# Substitutions in a minibinder against a DUF4286 protein

The target was a DUF4286 domain-containing protein from Flavobacteriales.

Target sequence: MSIISLTFHSIPSIEAEWKDYVQTTLIQLAENLYDAERYILSEVDSEMINEGSNTNLLLMFANDEKREDFMLNEFENIRERIESKFGDQVLIFKTFLNAMKMRV

Starting binder sequence: STYIVSEDDLIATVRQEISSGGRIYDAEIELYRVDGKTIGISRVRDRATGKLVAEIGNKDRDYVVEYATVPEYVVAAIAKLLALVMERVAQ

No experiment stands behind these structures or binding outcomes; all are computed predictions.

Candidate 1. With A76K, the prediction was that the binder may well bind the target more avidly. A76, on the binder's first helix, had made no lasting contact, whereas the longer lysine lay against target E51 and formed a salt bridge with it. Binder K80 also gained a hydrogen bond to the backbone of target I49. A positive charge within reach of this acidic target loop was the likely benefit, and the variant became the parent sequence.

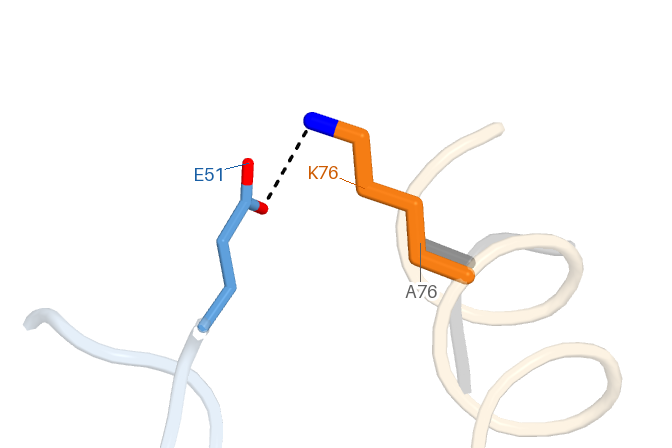
A76K beside target E51, with the old side chain in gray, the new one in orange and the target residue in blue. Dashes in these pictures mark polar contacts in a single prediction; only those that persist from model to model count as bonds in the text.

Candidate 2. Applied to the parent sequence, R88L was predicted to be roughly neutral for binding. The arginine, farther along the same helix, had only grazed target S5, and the leucine found no stable partner. Such a marginal position apparently had little use for either a charge or a hydrophobic side chain. R88 was retained.

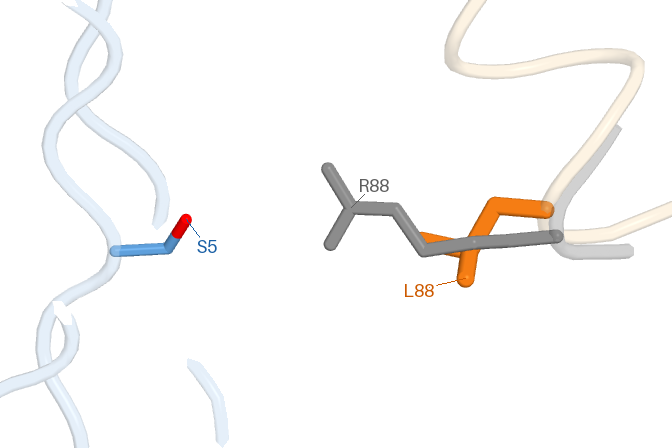
R88L, shown with target S5.

Candidate 3. In the A83P variant, the modelled interaction with the target was weakened. Proline rested on target M48 as alanine had, but elsewhere on the helix A77 lost target F93 and K80 lost target I49. New contacts from binder Q16 and I24 did not compensate. Proline lacks the backbone hydrogen that a helix uses for bonding, so it may have disturbed its neighbours while keeping its own contact. The substitution was dropped.

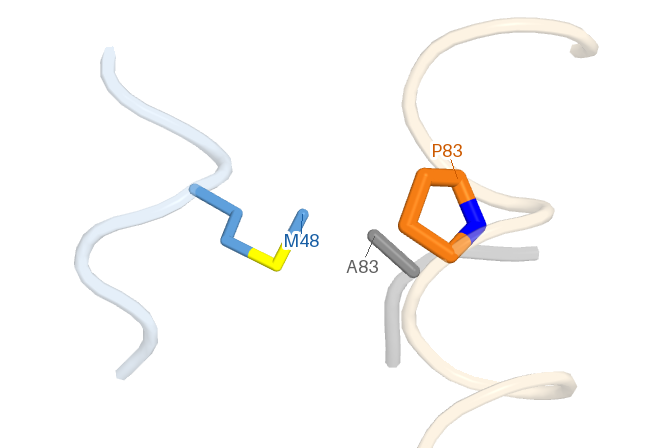
A83P, shown with target M48.

Candidate 4. R15V/S20E made the binder, by prediction, bind far worse. Both positions lay on its first strand, where R15 had brushed target K94 and T95 and S20 had rested against target L91. The variant could not be placed reliably, so its contacts were unknown. A glutamate beside hydrophobic L91 and acidic D88 of the target could be unfavorable, but its effect was not separated from that of R15V. Neither was kept.

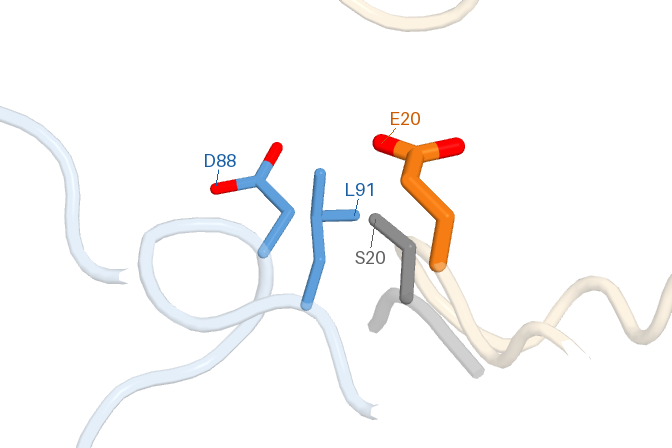
S20E, shown with target D88 and L91.

Candidate 5. Summed up briefly, the prediction for R61V/A77F was far worse. In the parent sequence, loop residue R61 had leaned on target M48, and helix residue A77 had nestled against target H9, L91 and F93. No dependable complex emerged for the variant. A phenyl ring probably overfilled a space suited to a methyl group, although losing the arginine may also have mattered. The pair was discarded.

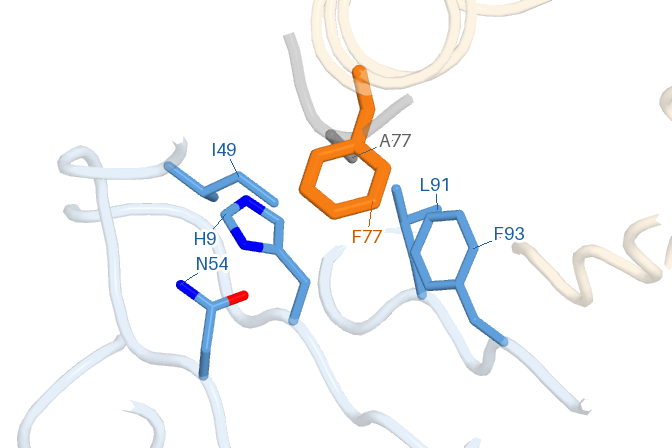
A77F among target H9, I49, N54, L91 and F93.

Candidate 6. With Q16I, the binder was expected to bind less avidly. On the first strand, glutamine had skimmed target F93, K94 and T95, while isoleucine settled against F93 and T95. However, binder A77 came away from F93, K76 lost its salt bridge to target E51, and K80 traded its hydrogen bond to target I49 for a salt bridge to E51. Closer packing on the strand seemed to come at the helix's expense, and Q16 stayed.

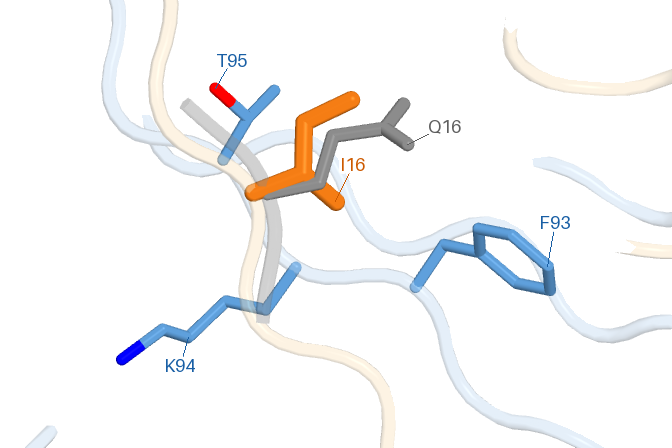
Q16I, shown with target F93, K94 and T95.

Candidate 7. Applied to the parent sequence, R61P was predicted to be severely detrimental to binding. The arginine had lain against target M48, and with proline there was no trustworthy binding arrangement. Proline both removes a long side chain and restricts the backbone, so the cause could have been the missing contact, a reshaped binder loop or both. The substitution was rejected.

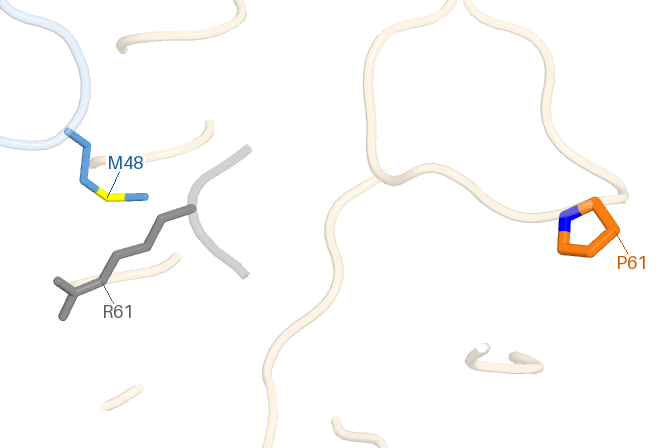
R61P laid onto the earlier design's pose, shown with target M48.

Candidate 8. In the R15K/L84F variant, the computed interaction was essentially preserved. Lysine kept the positive charge and the glancing contact with target K94 and T95. On the helix, phenylalanine sat against target V44 as leucine had, and K80 gained a hydrogen bond to the backbone of target E51. Each substitution conserved the general chemistry of its position, which may explain the similar outcome. The parent sequence was unchanged.

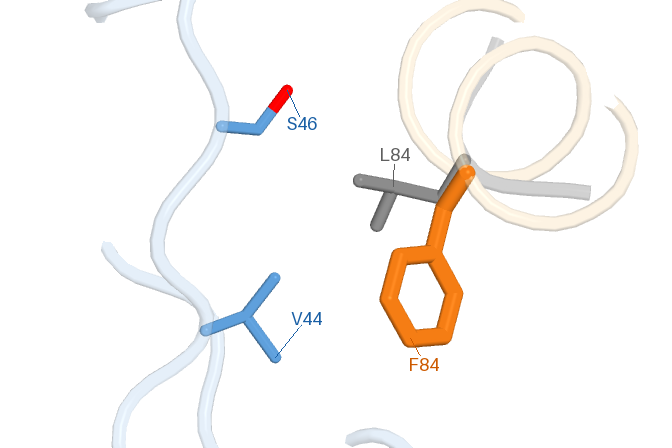
L84F, shown with target V44 and S46.

Candidate 9. I18N made the binder bind far worse in the prediction. I18, on the first strand, had pressed against the aromatic ring of target F93, and the asparagine variant gave no credible placement. The two side chains are similar in size, but an amide is costly to bury without hydrogen-bonding partners. This suggested that the position needed a nonpolar surface, and I18 remained.

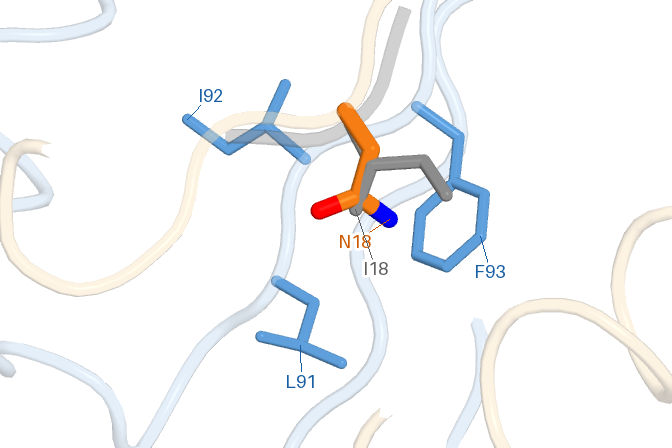
I18N, shown with target L91, I92 and F93.

Candidate 10. In short, Y73E was computed to be much worse. The tyrosine, on the helix, had covered target I11, D88 and L91 and hydrogen-bonded to D88. With glutamate, the binder's position became uncertain. The substitution removed a broad ring and put a negative charge where it would face the acidic D88, so lost packing and repulsion were both plausible causes. It was not carried forward.

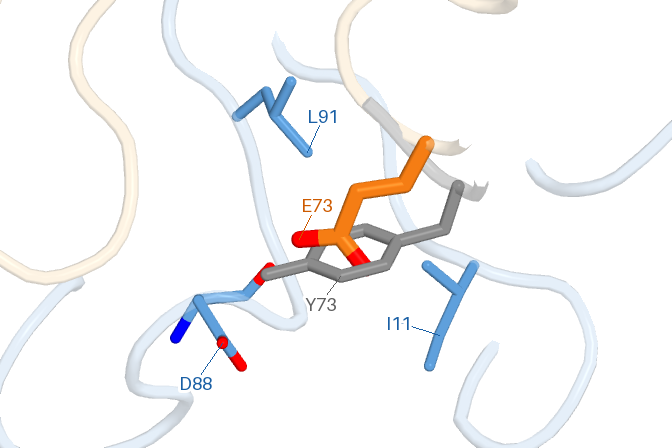
Y73E, shown with target I11, D88 and L91.

Candidate 11. With L81N/E87K, the binder was expected to bind far more avidly. On the helix, L81 had contacted target T7 and F93, and asparagine kept only F93. E87 had hydrogen-bonded to target S46 and touched M48, while lysine held no consistent contact in this model. Elsewhere, binder Q16 gained packing and a hydrogen bond with target T95, and K80 moved its hydrogen bond from the backbone of target I49 to that of G52. The contacts at the substituted positions did not explain the gain. Reversing a negative charge near the target loop bearing E47 may have helped, but neither substitution was tested alone. Both entered the parent sequence.

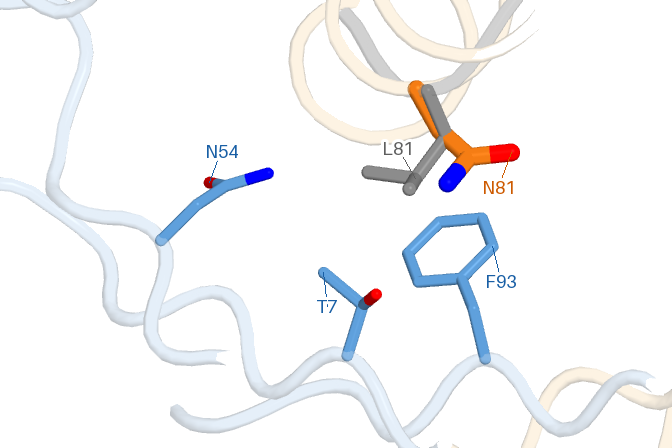
L81N, shown with target T7, N54 and F93.

Candidate 12. Applied to this new parent sequence, Y73A/N81L was predicted to be highly detrimental to binding. Alanine removed the ring and hydroxyl that had engaged target I11, D88 and L91, while leucine returned to the position facing target F93. No reliable complex resulted. Earlier designs had been placed well with L81, and Y73E alone had been damaging, so the missing tyrosine was the likelier cause, though the reversion could have contributed. Both were set aside.

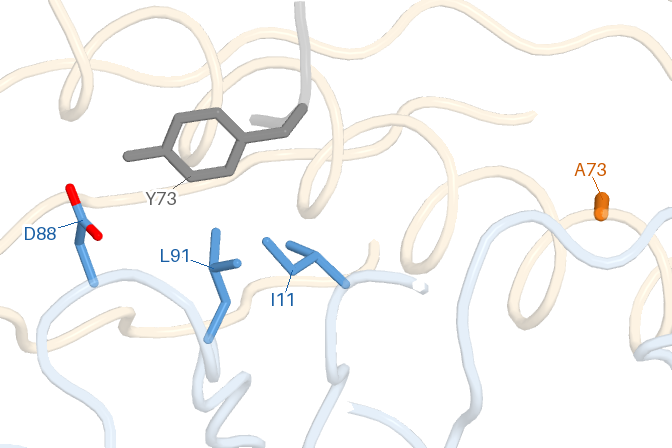
Y73A laid onto the earlier design's pose, shown with target I11, D88 and L91.

Candidate 13. In the I18E variant, the predicted interaction was greatly weakened. Glutamate still lay against target F93, so the presence of a contact said little about its quality. A carboxylate gives up favorable interactions with water when it meets a nonpolar ring and receives little in return. As with I18N, polarity appeared to be the problem, and isoleucine was kept.

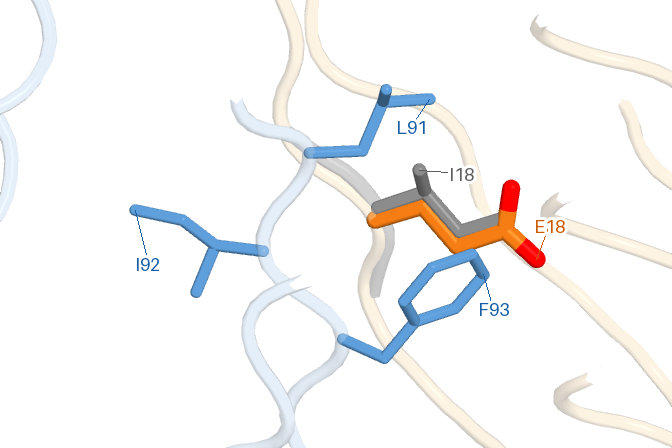
I18E, shown with target L91, I92 and F93.

Candidate 14. I24V made no appreciable difference to predicted binding. On the binder's second strand, isoleucine had only just reached target R79, and the shorter valine had no persistent contact. That faint touch probably contributed little. The parent sequence stood.

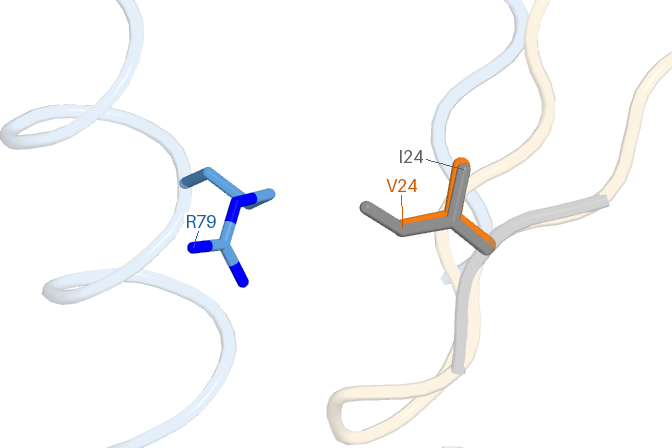
I24V, shown with target R79.

Candidate 15. Put briefly, the prediction for R15Y/I78W was far worse. Tyrosine on the strand, like arginine, only brushed target K94 and T95. On the helix, tryptophan packed against target F93, which I78 had scarcely reached, but binder Y73 and V74 lost target L91 and A77 lost F93. The bulky ring may have propped the helix away from the target, although the effects of the two substitutions were not separated. Neither was adopted.

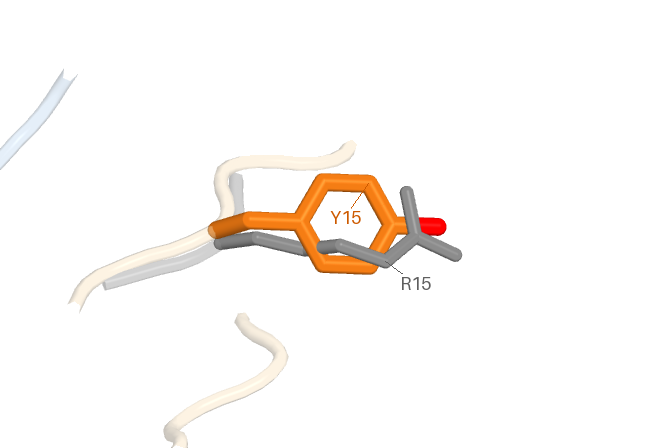
R15Y, with no target residue close enough to be drawn.

Candidate 16. With I18V, the binder was expected to bind much as before. Valine maintained the contact with target F93, and binder K80 picked up a contact with target M48. Valine is smaller than isoleucine but is likewise branched, nonpolar and comfortable in a strand. Set beside I18N and I18E, this suggested that hydrophobic character mattered more than exact length. With no clear gain, I18 stayed.

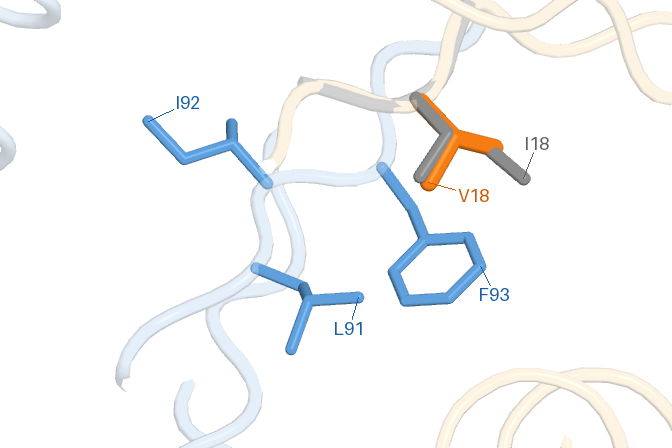
I18V, shown with target L91, I92 and F93.

Candidate 17. Applied to the parent sequence, K80S was predicted to be beneficial for binding. The helix lysine had rested on target N54 and hydrogen-bonded to the backbone of target G52, whereas serine hydrogen-bonded directly to N54. K80 had changed partners repeatedly among earlier candidates, so a short side chain with less flexibility to lose may have suited this spot better. The substitution was carried forward.

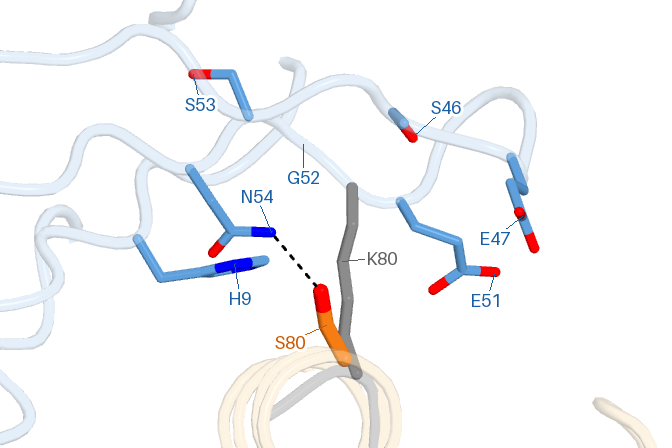
K80S among target H9, S46, E47, E51, G52, S53 and N54.

The best design overall was candidate 17, which carried A76K/K80S/L81N/E87K. It was predicted to bind far better than the starting binder, and its interface was modelled with confidence.

Final binder sequence: STYIVSEDDLIATVRQEISSGGRIYDAEIELYRVDGKTIGISRVRDRATGKLVAEIGNKDRDYVVEYATVPEYVVKAIASNLALVMKRVAQ

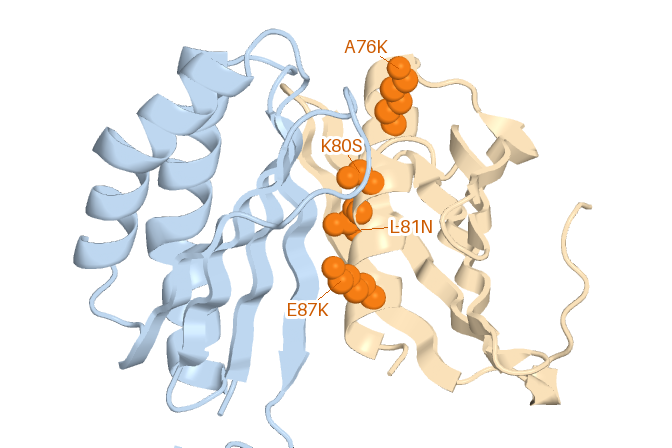
The whole final complex, with the target in pale blue, the binder in pale orange and the side chains that differ from the start as orange spheres.

The predictions favored a binder that met the target's hydrophobic patch around L91 and F93 with both a strand and a helix. On the strand, binder E17 and S19 paired backbone to backbone with target K94 and I92, and E17 added a salt bridge to K94. Position 18 called for a nonpolar side chain, isoleucine or valine, against target F93. Position 16 did better with glutamine, which could hydrogen-bond to target T95, than with isoleucine.

On the helix, the favored arrangement had tyrosine at 73 to cover target I11 and L91 and bond to D88, a small alanine at 77, and a hydrophobic residue at 84 against target V44. A short polar serine at 80 suited target N54. Positive charge appeared to suit the target's acidic loop: in the final model, binder K76 lay against E51, while R61 and K87 formed salt bridges with E47. Binder N81 and K87 were supported only as a pair.

The predictions argued against polar residues at binder position 18, loss of the tyrosine at 73, and proline at 61 or 83. Large aromatic residues at 77 or 78 and glutamate at 20 were also suspect, though each was tried only alongside another substitution. Peripheral positions 24 and 88 tolerated the changes tried but offered no predicted gain. Closer packing at one position was not favored when it came with lost helix contacts on target L91 or F93.